Editing a nanobody against methylated-DNA--protein-cysteine methyltransferase

The target is methylated-DNA--protein-cysteine methyltransferase, or possibly one domain of it: MNTQTEFSQEVLKLIKSIPRGKVITYGDIARLAGHPHGARGVGWLLHSCTKSHNLPWQRVLKSRGALSFPANSHHYLLQKELLEKEDIIIINGHVDLKKYSWDGEP

The binder starts as this 116-residue nanobody: QLQLVESGGGLVQAGGSMRLSCAASGTSSIGGMGWHRQAPGKQRELVAKIFGGVTIYDDSVKGRFTISRDNTKNTVYLQMNSLKVEDTAVYYCAAILKRNLKRTYWGQGTQVTVSS

Computed backbone of the complex, before any changes:
């Protein structure tokens, strides 16, 4: 019970802190928040809290840097546009995590 | 090769304070650092961590413990106030490298004993 509330608060705190021009995966956020199997919970929090918390949802990616939505869907194109405005290059629906992954530097 | 060396543990009375330090050495780039603890017969659990300026605490220590990092020395600290007997454990320094956030590196541990 308290662990679930703690997880949600930590996930929101981490997502809000992802720097412009950097990305991170759902799995890595969940791991950083203390629940290595909690990637679905991260996705749920993004769906339910993005508007109310003004979250930088575009910076959270699927495994291996895949964009979060089906190719050419409305939300895929929006995510792509937002990331490109942050000078992030997207190739075949993927972001190069070696270059753009948030590594703990501001 | 990354090495993590803890210091500052020992015996303290309940209600007291203690500061742990962990120095990281080697040529590795560190992305995050933190503290875990393991009481006898229990699993190792998170106490606090710091990543990208974000601090995360276990609920059992919020308001009593403070994690901080010296950016110039690759050193992480844990200030522990209002200590309770249930805080008795071996405290382990942990680090995550910038290039592999999935792998955690561990120190040898330092004993903290809180007596009533």
């Amino acid at each position: 019970m308290n662990t679930q509330t703690e997880f949600s608060q930590e996930v929101l705190k981490l997502i809000k802190s992802i720097p412009r021009g950097k990305v991170i995966t759902y799995g890595d956020i969940a791991r950083l928040a203390g629940h290595p199997h909690g990637a679905r919970g991260v996705g749920w929090l993004l769906h339910s809290c993005t508007k109310s918390h003004n979250l930088p949802w575009q910076r959270v990616l699927k495994s291996r840097g895949a964009l979060s939505f089906p190719a050419n869907s409305h939300h895929y194109l929006l995510q792509k546009e937002l990331l490109e405005k942050e000078d992030i290059i997207i190739i075949n629906g993927h972001v190069d995590l070696k270059k753009y992954s948030w590594d703990g530097e501001p | 090769q990354l090495q993590l060396v803890e210091s500052g543990g020992g015996l303290v009375q309940a209600g007291g304070s203690m500061r742990l330090s962990c120095a990281a050495s080697g040529t590795s780039s560190i992305g995050g650092m933190g503290w875990h603890r393991q009481a006898p017969g229990k699993q190792r659990e998170l106490v606090a961590k710091i990543f990208g300026g974000v601090t995360i605490y276990d609920d059992s220590v919020k308001g009593r413990f403070t994690i901080s990092r010296d950016n110039t020395k690759n050193t992480v600290y844990l200030q522990m106030n209002s200590l309770k007997v249930e805080d008795t454990a071996v405290y382990y320094c942990a680090a995550i490298l910038k290039r592999n956030l999935k792998r955690t590196y561990w120190g040898q541990g330092t004993q903290v004993t809180v007596s009533s």

Numbering runs sequentially along each chain, without an antibody scheme. The target's site combines helical residues, including Glu6, Glu10, Lys13, Leu14, Asp28, Arg31 and Leu32, with loop residues such as Ile24 and Trp102 through Glu105. All structures and binding effects described here are computed predictions, not measurements.

Each candidate is made from, and compared with, the working design, meaning the best so far. Edits always refer to the binder and carry forward only when the candidate improves on the working design.

Does the candidate with G52T and K102A bind less well than the starting design?

Result: Yes, it is predicted to bind far less well. In CDR2, Gly52 shares a backbone hydrogen bond with target Gly104, while Lys102 in CDR3 forms a salt bridge with target Asp28 and rests against Arg31. The candidate has no reliable placement on the target, and the two edits' effects cannot be separated.

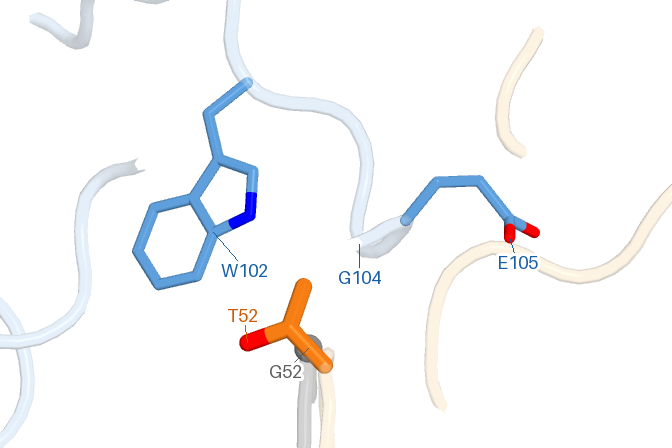
G52T near target Trp102, Gly104 and Glu105, with the old side chain gray, the new one orange and target residues blue. Here and below, any dashes link polar atoms that lie close in one sampled model; a bond that most other predictions lack is treated as absent in the text.

Does R103Y strengthen or weaken the complex?

Result: It does neither appreciably in the model, and is not kept. Neither arginine nor tyrosine at this CDR3 position touches the target steadily. Elsewhere, binder Asp59 stops resting on target Glu6, at no evident cost.

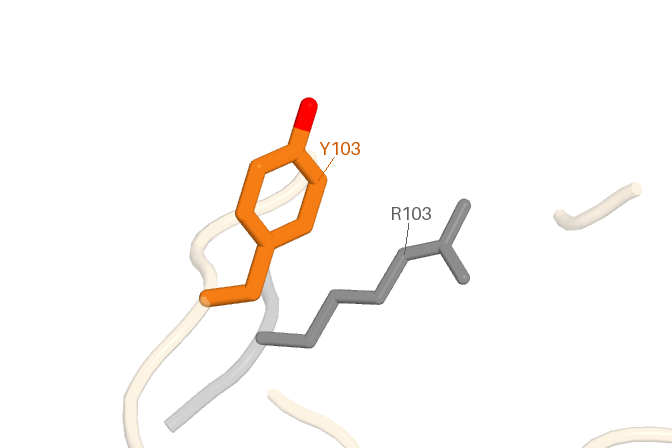
R103Y, with no target residue near enough to draw.

Is there any binding benefit from G52A with G53D?

Result: None. The pair is a large predicted liability. Of these CDR2 glycines, only Gly52 holds a steady contact, with target Gly104, and the candidate finds no dependable fit. Added bulk, lost flexibility or the new charge could be responsible.

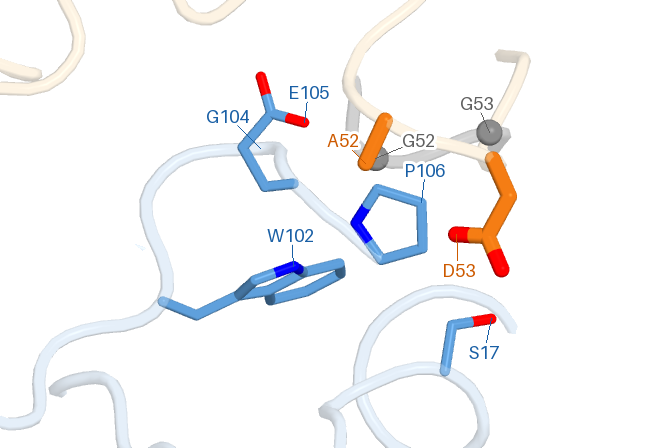
G52A and G53D near target Ser17, Trp102, Gly104 and Glu105.

Does T55W leave binding intact?

Result: No, it impairs predicted binding. Thr55 in CDR2 hydrogen-bonds to target Lys13 through its backbone, and with tryptophan the binder's placement becomes uncertain. The large ring may be hard to accommodate there.

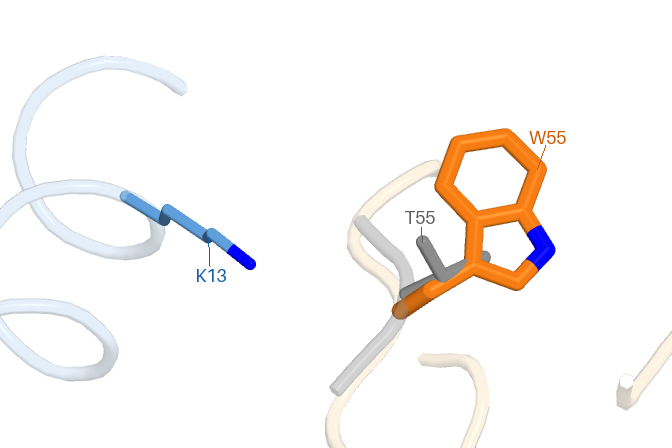
T55W beside target Lys13.

Is it true, as my colleague thinks, that the candidate with I30P and T55N binds more poorly?

Result: No, it is predicted to bind more strongly, and both edits enter the working design. Position 30 in CDR1 has no lasting target contact before or after, and Asn55 retains threonine's backbone hydrogen bond to target Lys13. The gains appear elsewhere: binder Lys62 forms a salt bridge with target Glu10, and binder Leu101 meets target Ile24. Proline may stiffen its loop, but the local contacts leave the cause open.

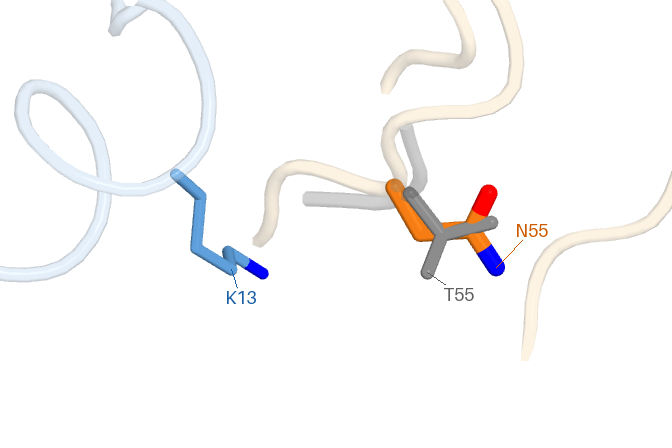
T55N beside target Lys13.

Is L101I an upgrade?

Result: Yes, a predicted upgrade, and it is kept. Leu101 in CDR3 lies against target Ile24 and Asp28. Isoleucine keeps both, reaches target Asp103 and adds a backbone hydrogen bond to target Arg31. Branching nearer the backbone may settle the loop into a closer fit.

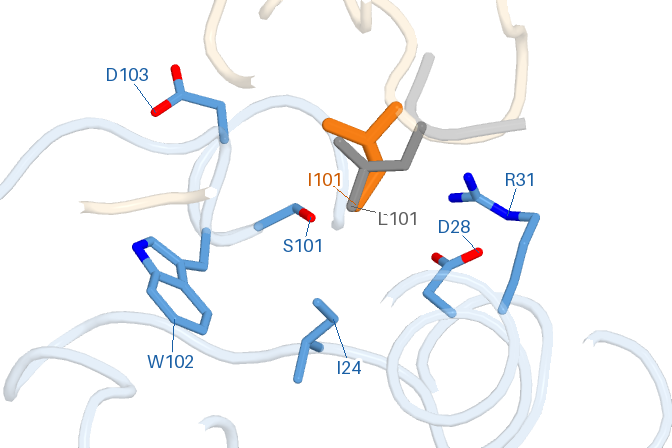
L101I among target Ile24, Asp28, Arg31 and Asp103.

Does the K49R candidate bind less well than the working design?

Result: No, it is predicted to bind better, and the edit carries forward. Lys49 in CDR2 rests on target Leu32 and hydrogen-bonds to its backbone. Arginine also bonds to the backbone of target Arg31, probably because its broad tip offers hydrogen bonds over a wider span. Binder Tyr57 gains a backbone hydrogen bond to target Glu10, and binder Asp59 no longer has the like charge of target Glu6 close by.

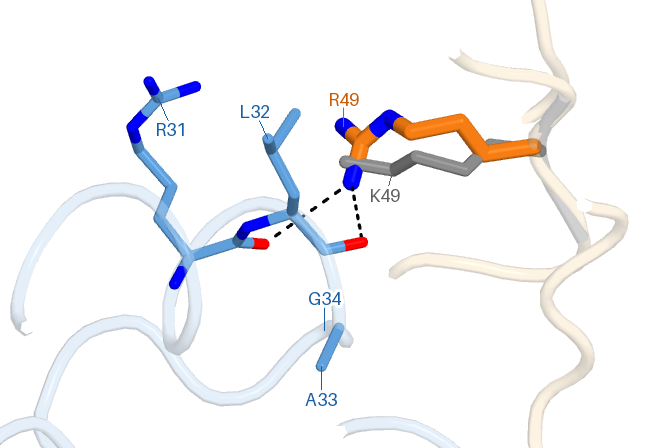
K49R beside target Arg31, Leu32, Ala33 and Gly34.

Does N55T strengthen or weaken the complex?

Result: It does neither in the model, so Asn55 stays. Both residues make the backbone hydrogen bond to target Lys13. This reversal suggests that I30P mattered more in the earlier pair, though the binder has changed since.

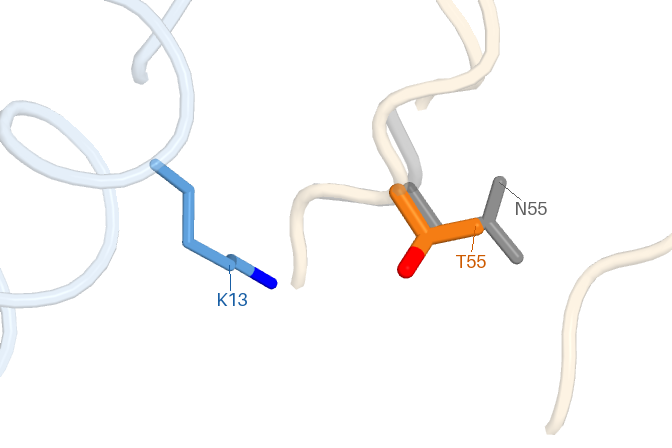
N55T beside target Lys13.

Is there any binding benefit from G52W?

Result: None, and the predicted harm is large. Binder Gly52 now only grazes target Trp102 and Gly104, yet tryptophan leaves no trustworthy binding arrangement. There is probably little room for a side chain.

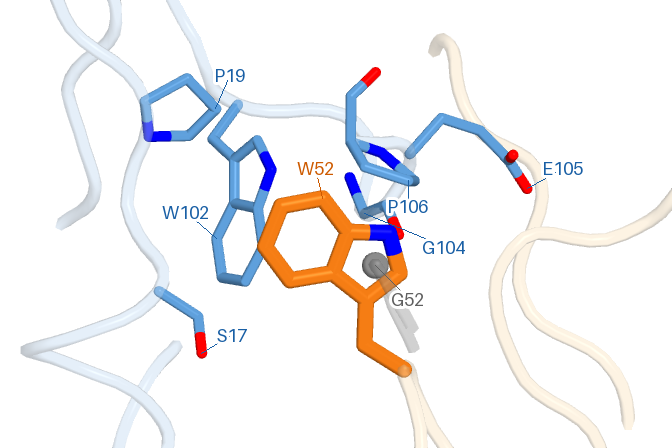
G52W near target Ser17, Pro19, Trp102 and Gly104.

Does R49Q with D58G leave binding intact?

Result: No, predicted binding is impaired. The shorter Gln49 keeps the hydrogen bond to target Leu32 but loses the packing there and the bond to target Arg31. In the same CDR, Gly58 loses aspartate's faint touch on target Glu6, which now has the like charge of binder Asp59 nearby and a salt bridge to binder Lys62. Losing arginine is a plausible cause, but neither edit is isolated.

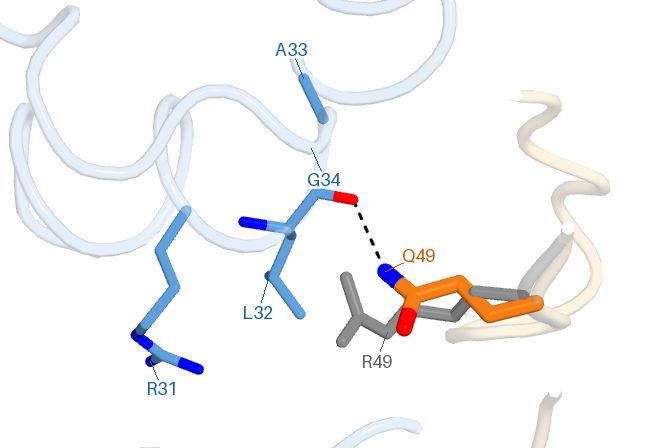
R49Q beside target Arg31, Leu32, Ala33 and Gly34.

My colleague expects F51H with I56L to bind more poorly. Is that so?

Result: Yes, far more poorly by prediction. In CDR2, Phe51 nestles against target Leu32, Trp102, Asp103 and Gly104, while Ile56 covers target Glu10, Leu14 and Ala33. With both hydrophobic residues changed, the binder cannot be placed reliably.

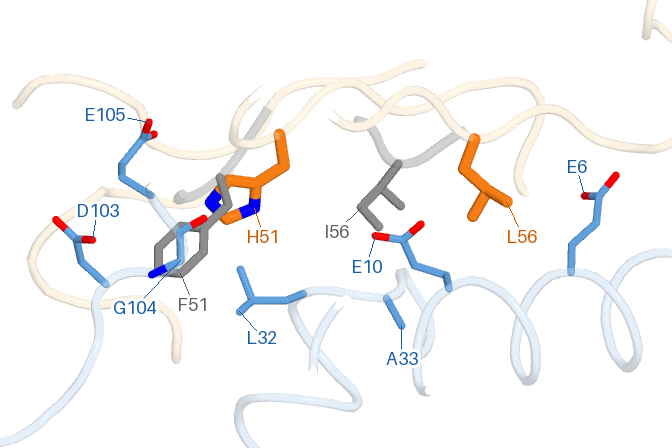
F51H and I56L near target Glu10, Leu32, Ala33 and Asp103.

Is I56L alone an upgrade?

Result: No, more of a predicted sidegrade, and it is not kept. Leucine retains target Glu10 and Leu14 but loses Ala33. This tolerance points to F51H in the previous candidate, perhaps because the smaller, polar histidine suits the greasy side chains of target Leu32 and Trp102 poorly.

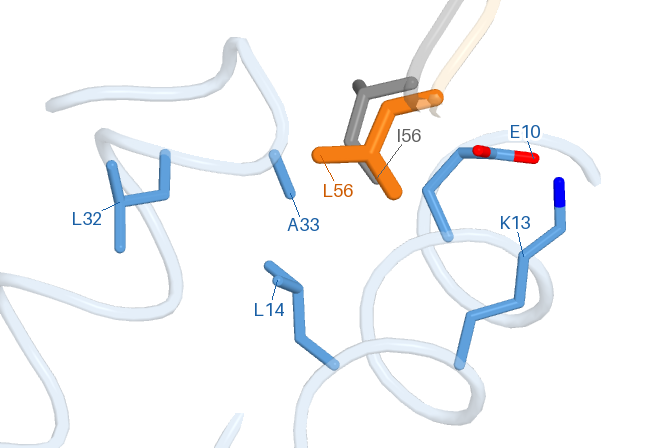
I56L near target Glu10, Leu14 and Ala33.

Does the Y57R candidate bind less well?

Result: Yes, less well in the model. Tyr57 in CDR2 has a backbone hydrogen bond to target Glu10, whereas arginine only brushes target Glu6 and Glu10. Its positive charge yields no salt bridge, and tyrosine may help position the backbone.

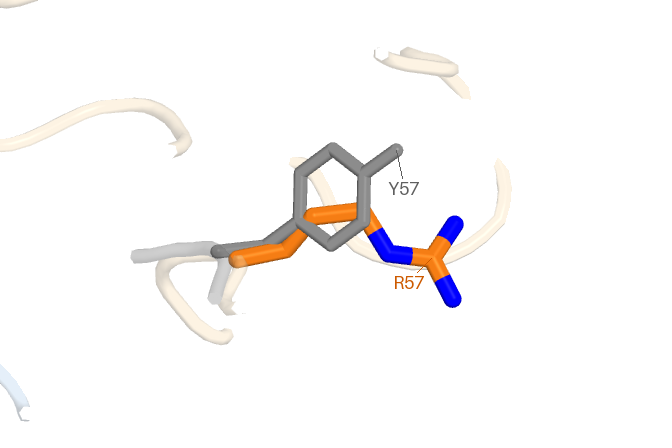
Y57R, with no target residue near enough to draw.

Does G52D strengthen or weaken the complex?

Result: It greatly weakens the modelled complex. Glycine's light contact with target Trp102 and Gly104 gives way to an uncertain placement. Neutral replacements fare as badly, so space or backbone shape is a likelier explanation than charge alone.

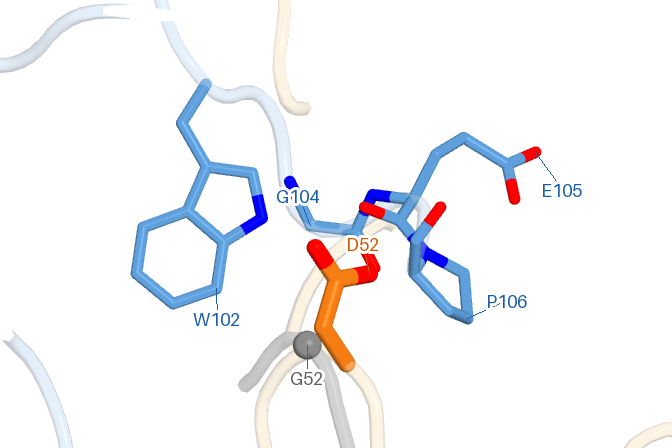
G52D near target Trp102, Gly104, Glu105 and Pro106.

Is there any binding benefit from G31E?

Result: None. It is a severe predicted liability. Gly31 in CDR1 skims target Asp103 and Gly104, and with glutamate no convincing fit emerges. A long, negative side chain could both crowd and repel this acidic loop.

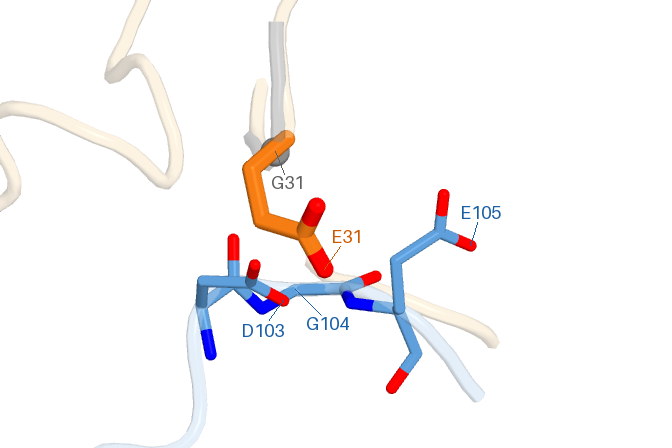
G31E near target Asp103, Gly104 and Glu105.

Does Y57P leave binding intact?

Result: No, predicted binding drops sharply. The backbone hydrogen bond to target Glu10 disappears, leaving faint contact with target Glu6 and Ala33. Binder Val54 also loses target Lys13 and Leu14, and binder Asn55 loses its bond to Lys13. Proline lacks a backbone NH and restricts the chain, so it probably distorts this stretch of CDR2.

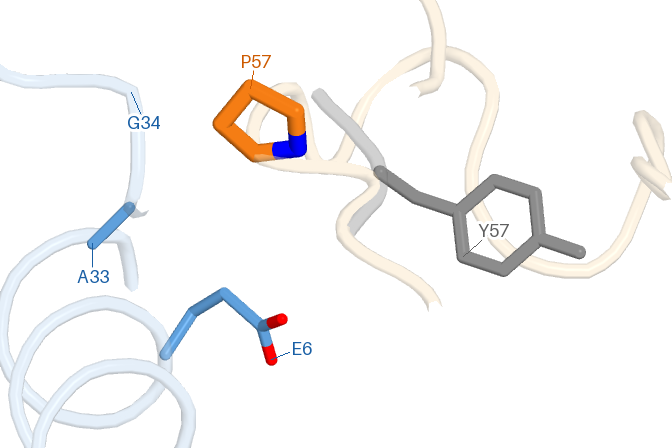
Y57P near target Glu6, Ala33 and Gly34.

Does the I101N candidate bind more poorly, as my colleague thinks?

Result: Yes, it is predicted to bind far more poorly. Ile101 lies against target Ile24, Asp28 and Asp103 and hydrogen-bonds to Arg31, while asparagine holds no steady contact. Binder Lys102 loses its salt bridge to target Asp28, and binder Tyr57 its bond to target Glu10. A hydrophobic side chain here seems to anchor CDR3.

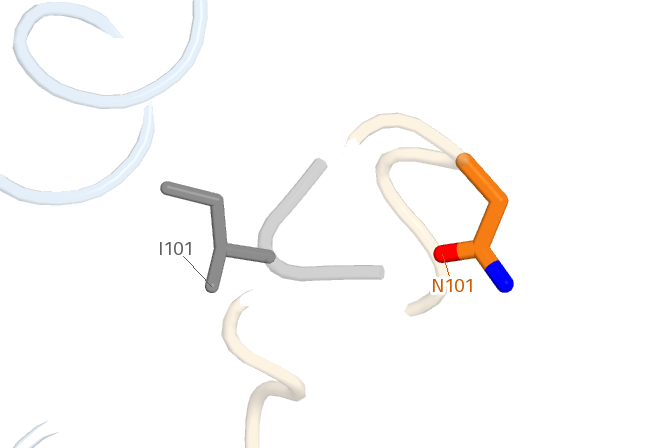
I101N, with no target residue near enough to draw.

The best design overall carries I30P, K49R, T55N and L101I. Its interface is modelled with confidence, and it is predicted to bind far better than the start.

Its sequence is: QLQLVESGGGLVQAGGSMRLSCAASGTSSPGGMGWHRQAPGKQRELVARIFGGVNIYDDSVKGRFTISRDNTKNTVYLQMNSLKVEDTAVYYCAAILKRNIKRTYWGQGTQVTVSS

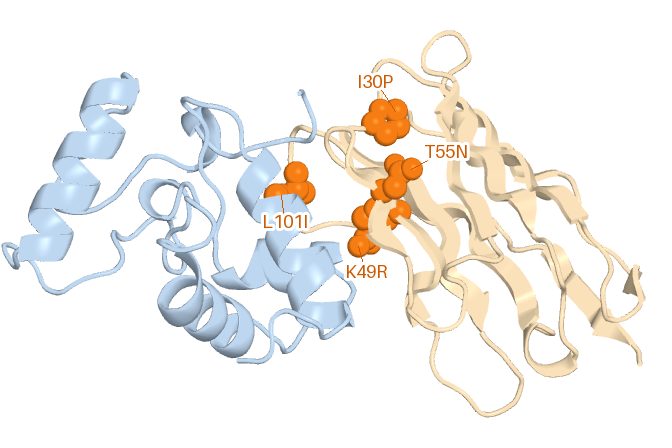
The final complex, with the target pale blue, the binder pale orange and side chains that differ from the start as orange spheres.

What does this target want from a binder?

The predictions favor hydrophobic anchors in CDR2 and CDR3: phenylalanine at 51 against target Leu32 and Trp102, isoleucine at 101 against target Ile24, and isoleucine or leucine at 56 against target Leu14. They favor arginine at 49 to reach the backbone of target Arg31 and Leu32. Asparagine or threonine at 55 and tyrosine at 57 preserve the backbone hydrogen bonds to target Lys13 and Glu10. Binder lysines 62, 98 and 102 pair with target Glu10, Glu105 and Asp28, respectively, though none is tested alone.

The predictions also favor keeping glycine at binder position 52, and avoiding glutamate at 31, tryptophan at 55, arginine or especially proline at 57, and polar replacements such as asparagine at 101 and probably histidine at 51.